The starting design is a 70-residue minibinder that rests two helices against a largely hydrophobic surface of its target, a ligand-binding SRPBCC domain-containing protein.

Target sequence: MKVYKIETVQHVNATVEECWDFFSSPKNLQTITLDNMSFEIQDFDNKRMYPGQIISYTLKPLLGIKINWMTIITVSKENQYFVDEQRFGPYALWHHKHFFEPTATGTKMIDVVHYALPLGYLGRIMNSLIVKNKLKTIFDYRYNKIEELFNSKA

Starting binder sequence: SKEKREKIKKKLKLYLEFVKAEIEELEKSGGDPEYVNSTKKKLKAAAKIIEDLLKEVEEEEEEEEEEEEQ

Backbone model:
């Protein structure tokens, strides 16, 4: 199974506590991942993030093709890091670590995604032709939205 | 098994839907014709591979059903 890695680093003009308060709410995560994908939360308990929490949602990454996704929060350490994983969805592996490190002027956010696609070599072809580029677009949108929310008006 | 075969079919069908959708998006993009044509060729080759695999899975189902009826 070929495992791919995406890593992003972003500095925000906000404290670690402010970042944690924002990113520990599934509704706030929706606002930074909502682009042309029609991200819609279907079910969650309206609570702040905790280990074992299940979040179900749908998204349409291409031409109205609806995908059901179920996320589990596997690890959460307040103001430090959390991990979300695909419990059910289109990937063979989806593992997303979120790190928050204080700096002299704010917070350094580090995101590390490990993912894999099903069906062996066909999955590698799909990553090369479609998935890698779509994920880059999603993470670029997320980066720019976070810049807008935390850095453009300080 | 029947369960494993159904899981493979679902994944193949989803991949085929995405390949077809990406070809359609490229056709609408107004992008560089050389890039568009080259990329469409690769996507069409991927679609052919997926379609052939789906045919193989369907032929295996048909053979298995005929054996069970005998």
């Amino acid at each position: 199974m070929k495992v791919y890695k995406i890593e992003t680093v972003q500095h925000v003009n906000a404290t670690v506590e402010e970042c944690w308060d924002f990113f520990s709410s599934p509704k706030n995560l929706q606002t930074i991942t909502l682009d042309n994908m029609s991200f819609e939360i279907q079910d969650f308990d309206n609570k702040r993030m905790y280990p074992g929490q299940i979040i179900s949602y749908t998204l349409k990454p291409l031409l109205g093709i609806k995908i059901n996704w179920m996320t589990i929060i596997t690890v959460s350490k307040e103001n430090q890091y959390f991990v979300d994983e695909q419990r059910f969805g289109p990937y063979a592996l989806w593992h997303h670590k979120h790190f928050f490190e204080p700096t002299a002027t704010g917070t350094k956010m580090i995101d590390v995604v490990h993912y894999a696609l099903p069906l062996g070599y066909l999955g590698r072809i799909m990553n090369s032709l479609i998935v890698k580029n779509k994920l880059k677009t999603i993470f670029d949108y997320r980066y720019n939205k976070i810049e807008e929310l935390f850095n453009s008006k300080a | 098994s029947k369960e494993k075969r159904e899981k493979i079919k679902k994944k193949l069908k989803l991949y085929l839907e995405f390949v077809k959708a990406e070809i359609e998006e490229l056709e609408k993009s107004g992008g560089d014709p050389e890039y568009v044509n080259s990329t469409k060729k690769k996507l069409k080759a991927a679609a052919k591979i997926i379609e052939d695999l789906l045919k193989e899975v369907e032929e295996e189902e048909e053979e298995e059903e005929e054996e069970e009826e005998q």

The binder's first helix runs along the target's loops around Leu62 and Pro118 and meets the helical stretch from Leu122 to Lys134. The binder's second helix lies against that same stretch, at the target's Leu122, Leu129 and Ile130.

All structures here are modelled, and every gain or loss in binding is a computed judgment of the modelled interface, with nothing measured. Each step makes one or more replacements in the binder and is compared with the baseline, the best design up to that point.

## Step 1: Tyr15 and Ala21

With Y15H+A21L, the design is predicted to bind far worse. The binder's Tyr15 hydrogen-bonds to the backbone of the target's Pro118 and nestles among Pro118, Leu119, Leu122, Gly123 and Met126, while the binder's Ala21 faces the target's Leu62 and Leu63. Histidine may be too short to do the tyrosine's work, and leucine may crowd the loop. The variant cannot be placed reliably, and either replacement could be responsible.

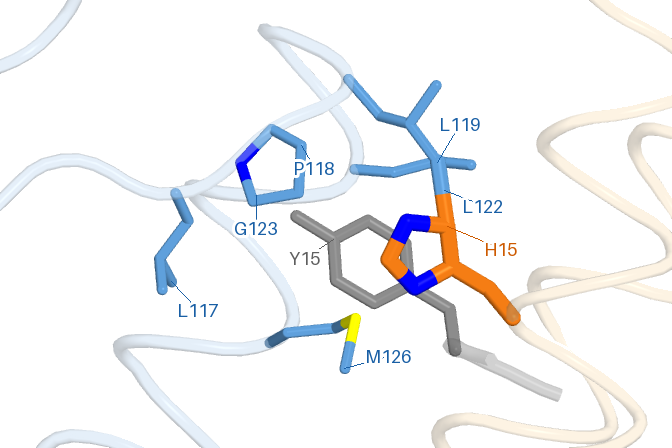
Y15H near the target's Pro118, Leu119, Leu122 and Met126, with the old side chain gray, the new one orange and target residues blue. Only one of the repeated predictions is pictured each time, with dashes for its possible hydrogen bonds; the text goes by what most predictions agree on, which may be fewer bonds.

## Step 2: Ala21

A21M gives a poorer predicted binder. Alanine meets the target's Leu62 and Leu63 with just a methyl group. Methionine suits such neighbors chemically, so its length may be the difficulty, though the modelled complex is too uncertain to show this.

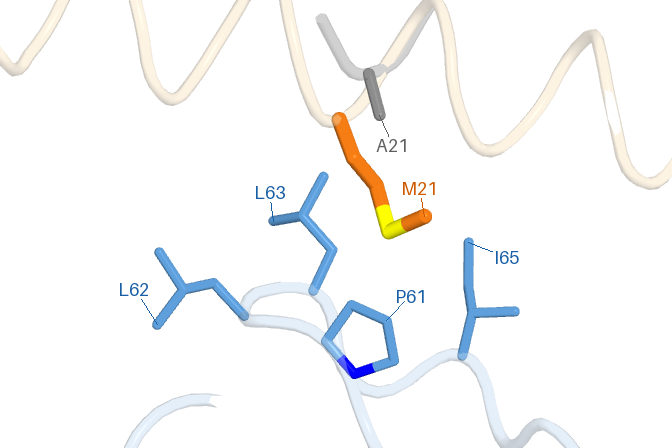
A21M beside the target's Pro61, Leu62, Leu63 and Ile65.

## Step 3: Lys11

The K11F variant is predicted to bind far more weakly. The binder's Lys11 lies against the target's Pro118 and Leu119, a nonpolar pair that could reasonably accept a ring. Yet no dependable arrangement emerges for the variant, and the contacts leave the loss unexplained.

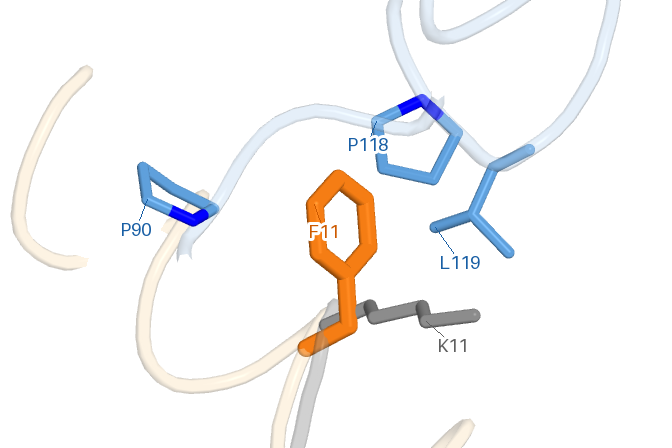
K11F, laid onto the earlier design's pose, with the target's Pro90, Pro118 and Leu119.

## Step 4: Ile8

I8M leaves predicted binding about the same. Both isoleucine and methionine only graze the target's Leu119, so the exchange probably has little to gain or lose. The baseline keeps Ile8.

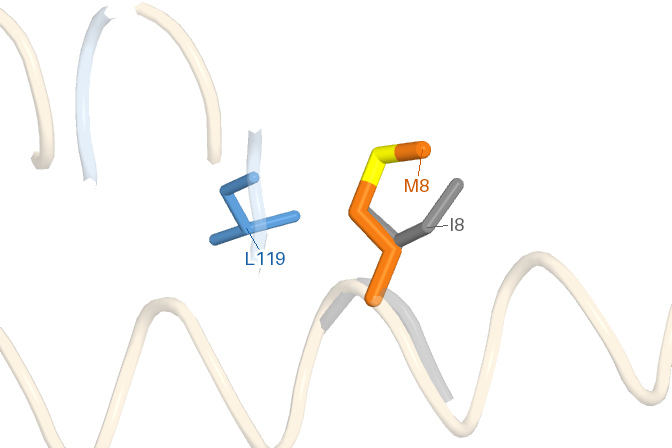
I8M next to the target's Leu119.

## Step 5: Glu25

After E25D, the design is predicted to bind worse. The binder's Glu25 touches the target's Leu62 and forms a salt bridge with Lys134. Aspartate keeps the charge but is one carbon shorter, which might weaken those contacts in this design. Its own contacts cannot be read, because the binding position is uncertain.

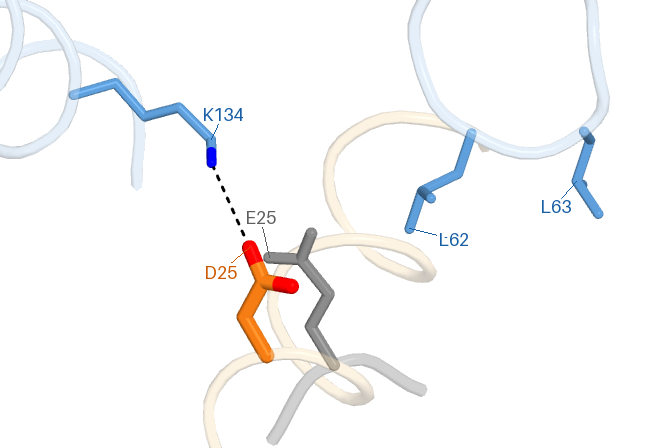
E25D with the target's Leu62, Leu63 and Lys134.

## Step 6: Ile8 and Glu22

I8V+E22Q is a much poorer predicted binder, with no settled position on the target. The binder's Ile8 only brushes the target's Leu119, whereas its Glu22 leans on the target's Ile130 and pairs with Lys134. Glutamine has a similar shape but no charge, making the lost salt bridge the likelier cause, although the two replacements are not separated.

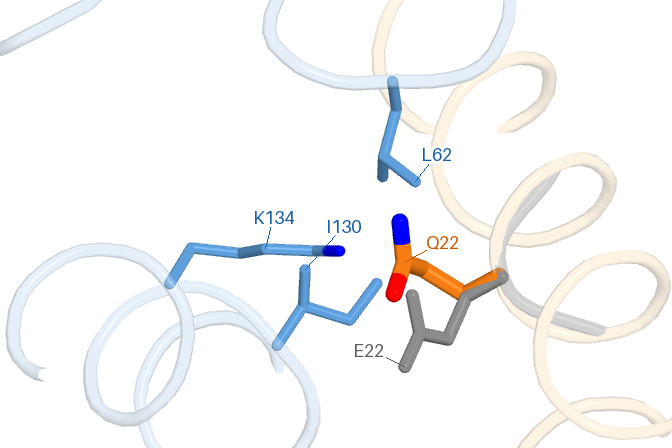
E22Q, laid onto the earlier design's pose, near the target's Leu62, Ile130 and Lys134.

## Step 7: Tyr15 and Glu25

Y15I+E25I is predicted to bind far more weakly. Isoleucine has neither the ring and hydroxyl that Tyr15 offers the target's Pro118 region nor the charge that Glu25 offers the target's Lys134. Either loss could matter, and the modelling yields no trustworthy complex in which to weigh them.

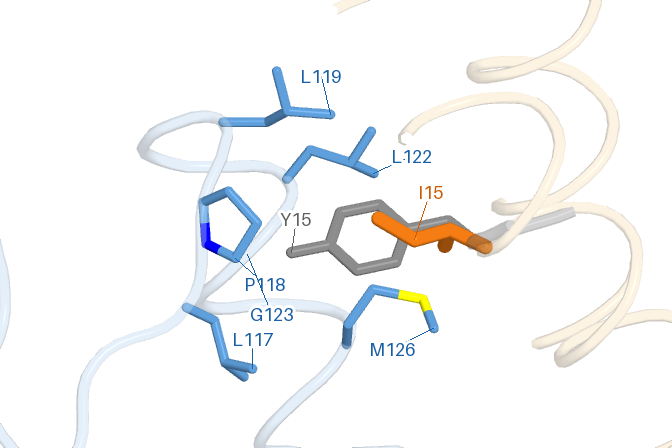
Y15I, laid onto the earlier design's pose, among the target's Pro118, Leu119, Leu122 and Met126.

## Step 8: Lys11 and Ala21

Combining K11F+A21M produces a far poorer predicted binder. The replacements alter the side chains facing the target's Pro118 and Leu119 and its Leu62 and Leu63, and the variant's placement is unresolved. Each is unfavorable alone on this baseline, and neither rescues the other.

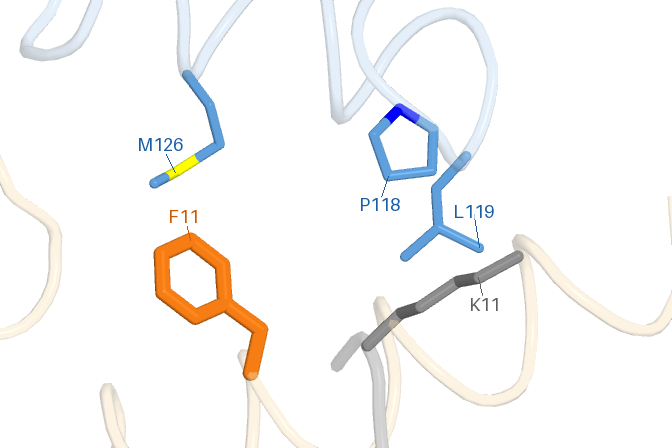
K11F, laid onto the earlier design's pose, beside the target's Pro118, Leu119 and Met126.

## Step 9: Glu17

With E17R, the design is predicted to bind better. Arginine rests against the target's Ile65 just as glutamate does, so no new contact accounts for the gain. Its longer reach or reversed charge may suit this loop, which includes the target's Lys66 and backbone carbonyls that could accept a hydrogen bond. E17R joins the baseline.

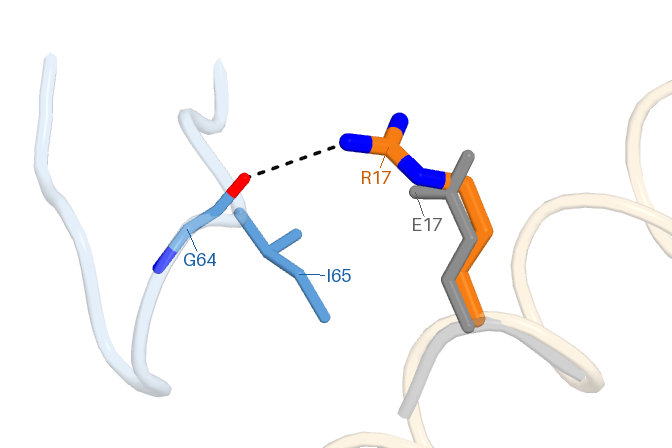
E17R beside the target's Gly64 and Ile65.

## Step 10: Leu12 and Leu14

The L12F+L14I variant is predicted to bind far worse. In the baseline, the binder's Leu12 contacts the target's Leu119, and its Leu14 contacts the target's Ile67. Both replacements stay hydrophobic, but one adds a bulky ring and the other branches close to the backbone, where it is less comfortable in a helix. Shape may be the problem, though without a credible complex neither can be singled out.

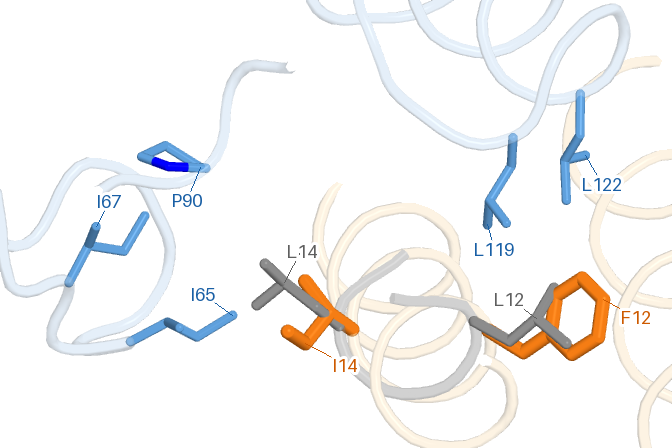
L12F+L14I with the target's Ile65, Ile67, Pro90, Leu119 and Leu122.

## Step 11: Arg17 and Glu22

R17V+E22Q makes a much poorer predicted binder. It shortens the side chain facing the target's Ile65 and removes a charged partner of the target's Lys134, and the binder no longer docks convincingly. Both designs containing E22Q fare badly, which suggests that the charge matters, but each carries a second replacement.

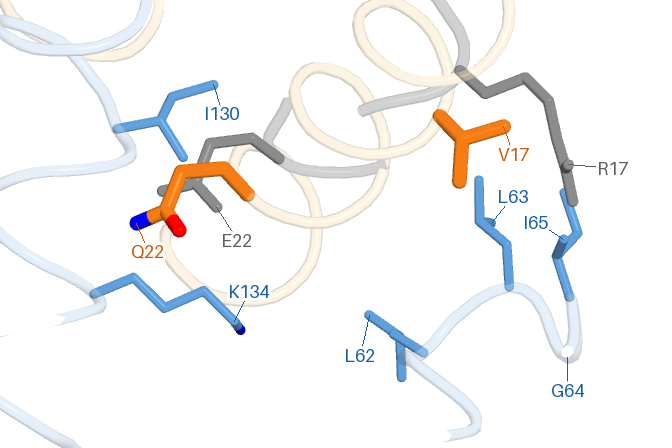
R17V+E22Q near the target's Leu62, Ile65, Ile130 and Lys134.

## Step 12: Leu43

L43Y is predicted to bind far more weakly. The binder's Leu43 reaches from the second helix to the target's Leu129 and Ile130. A larger, rigid ring with a polar tip plausibly fits this aliphatic spot badly, although the variant's position is too doubtful to confirm a clash.

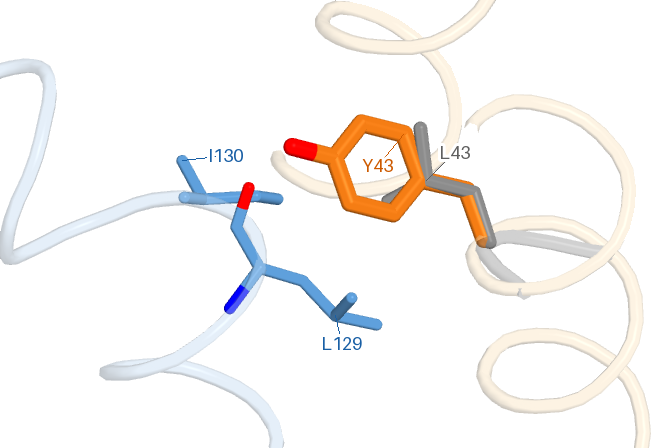
L43Y, laid onto the earlier design's pose, with the target's Leu129 and Ile130.

## Step 13: Arg17 and Leu53

With R17I+L53I, the design is predicted to bind worse. The binder's Ile17 keeps the contact with the target's Ile65 and adds Pro61, while position 53 gives up its faint touch on the target's Leu122.

Elsewhere, the binder's Val19 gains the target's Ile130, but Tyr15 loses the target's Gly123 and Phe18 loses the target's Leu62 and Ile65. The first helix may sit a little differently, at a cost to its larger side chains. Which replacement causes this is unclear.

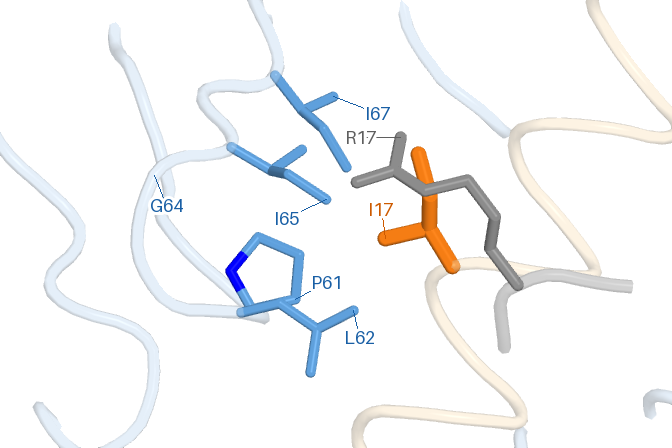
R17I beside the target's Pro61, Leu62, Ile65 and Ile67.

## Step 14: Lys11

On the current baseline, K11F is predicted to bind more tightly. Phenylalanine keeps the lysine's contacts with the target's Pro118 and Leu119 and also reaches Pro90. Aromatic rings often stack well against prolines, which may explain the gain.

The same replacement fares far worse in step 3, where the only difference is Glu17 in place of Arg17. Perhaps arginine steadies the binder enough for the ring to be useful, but the contacts do not establish this. K11F is carried forward.

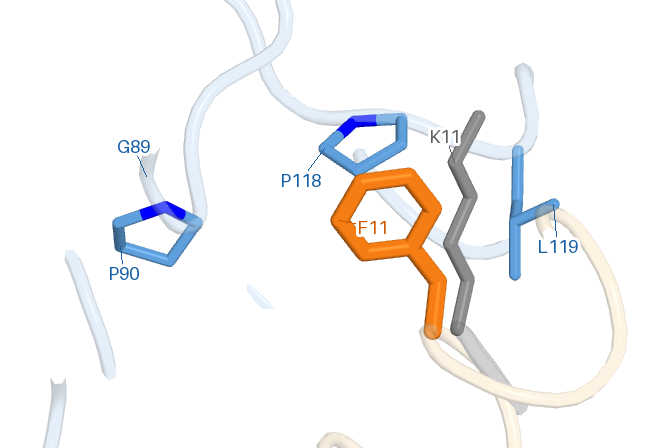
K11F among the target's Gly89, Pro90, Pro118 and Leu119.

## Step 15: Gly31 and Thr39

G31K+T39R yields a better predicted binder. Neither original residue has a lasting contact with the target, nor does the new Lys31 in the binder's loop. Arg39, however, extends from the second helix to hydrogen-bond with the backbone of the target's Leu129. That bond is a plausible source of the gain, though an indirect effect of Lys31 cannot be excluded. Both enter the baseline.

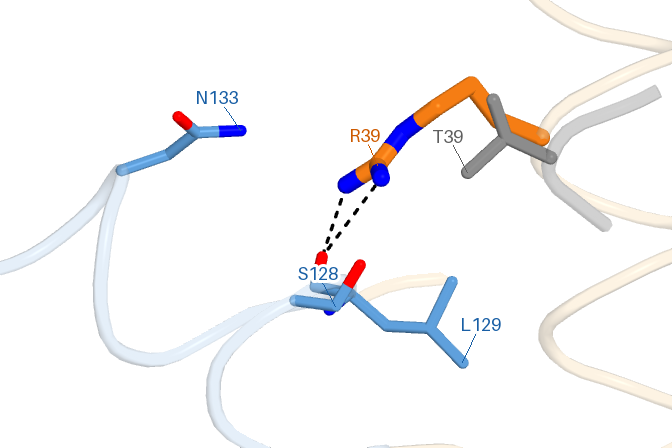
T39R near the target's Ser128, Leu129 and Asn133.

## Step 16: Lys42

The K42V variant is predicted to bind more weakly. Valine touches the target's Leu129 as lysine does, and the binder's Ala21 and Glu24 regain contact with the target's Leu63. However, a hydrogen bond that the baseline's Arg17 makes to the backbone of the target's Gly64 disappears. Valine is short and a poorer helix former, so it may shift how the binder sits. Lys42 stays.

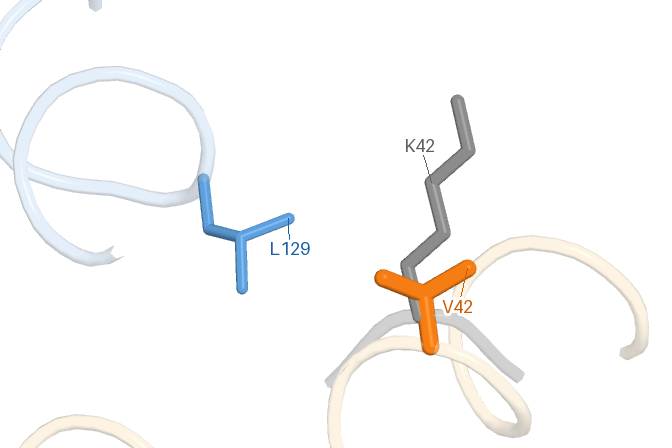
K42V against the target's Leu129.

## Step 17: Ile8 and Phe18

With I8N+F18M, the design is predicted to bind better. The binder's Ile8 by now rests against the target's Leu119, and asparagine preserves that contact. At position 18, methionine keeps the target's Leu62 and Ile65, gives up Pro61 and Ile67, and reaches Met126 and Ile130.

This flexible side chain thus links the target's loop to its helix. That is the more evident explanation, although F18M is not tested alone. Both replacements pass into the baseline.

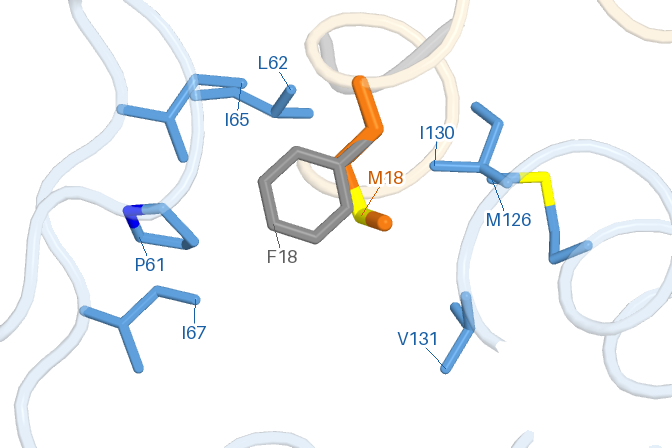
F18M among the target's Leu62, Ile65, Met126 and Ile130.

## Step 18: Ile49

I49L makes no real difference to predicted binding. Isoleucine skims the target's Leu122, and leucine skims both Leu122 and Ile125. These contacts are probably too glancing to matter, and Ile49 remains.

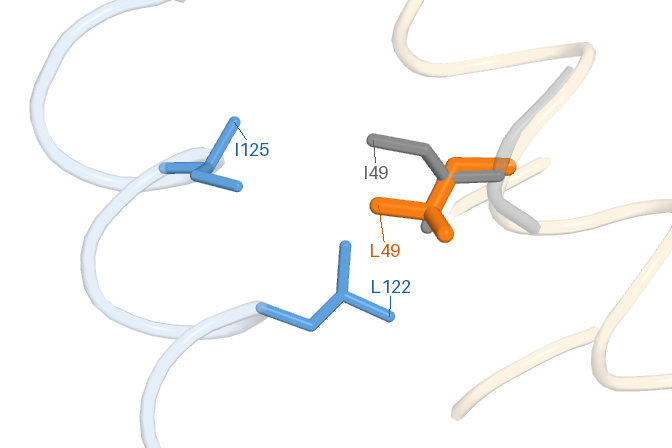
I49L near the target's Leu122 and Ile125.

## Step 19: Glu25

This time E25D is predicted to bind about as well as the baseline. Aspartate keeps the salt bridge to the target's Lys134, and Glu25 no longer has a contact with the target's Leu62 to lose. That difference, or firmer support elsewhere, may be why the shorter side chain is tolerated here and not in step 5. Glu25 is retained.

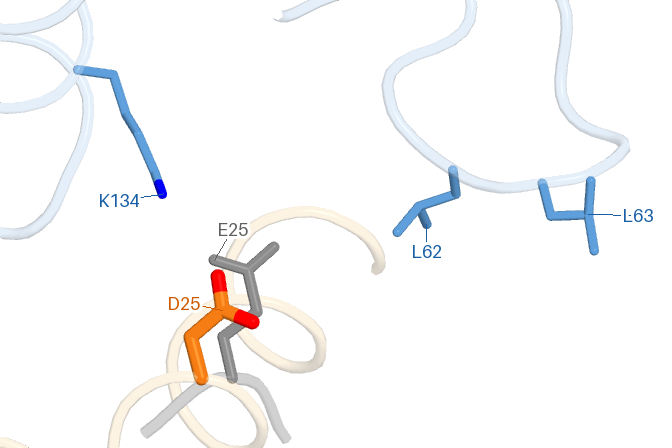
E25D with the target's Leu62, Leu63 and Lys134.

## The final design and what the target wants

The best design is the baseline from step 17, carrying I8N+K11F+E17R+F18M+G31K+T39R. It is predicted to bind far better than the starting design, and its interface is modelled with confidence.

Final binder sequence: SKEKREKNKKFLKLYLRMVKAEIEELEKSGKDPEYVNSRKKKLKAAAKIIEDLLKEVEEEEEEEEEEEEQ

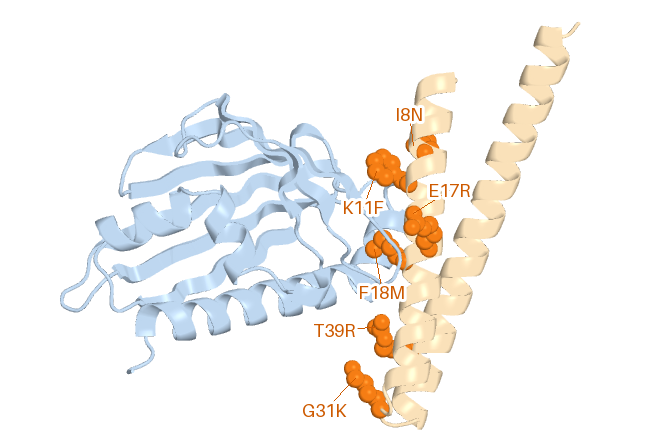
The whole final complex, with the target pale blue, the binder pale orange and the side chains that differ from the start as orange spheres.

The predictions favor a hydrophobic center built on the binder's first helix. Tyr15 supplies a ring and a hydrogen bond at the target's Pro118, while Leu12 and Val19 cover the target's Leu119 and Met126. Phenylalanine suits position 11, by the target's prolines, but helps only with Arg17 present. Flexible methionine at 18, tested together with Asn8, spans the target's loop and helix. From the second helix, Leu43 meets the target's Leu129 and Ile130, and Ile50 meets Leu122.

Around this center, the predictions favor charged side chains: arginine at 17 by the target's Ile65, arginine at 39 (tested with Lys31) for the backbone of the target's Leu129, and lysine at 42 alongside that same leucine. Acidic residues at 22 and 25 pair with the target's Lys134, and either glutamate or aspartate serves at 25 in the final design. The binder's positions 8 and 49 tolerate some variation.

The predictions argue against extra bulk at 21 and 43 and against valine at 42. They also discourage replacing Tyr15, removing the acidic charges, placing valine or isoleucine at 17, or reshaping Leu12 and Leu14, although that evidence comes only from paired replacements. Added hydrophobic surface is no guarantee of tighter predicted binding here, and a replacement's value can change with the rest of the binder.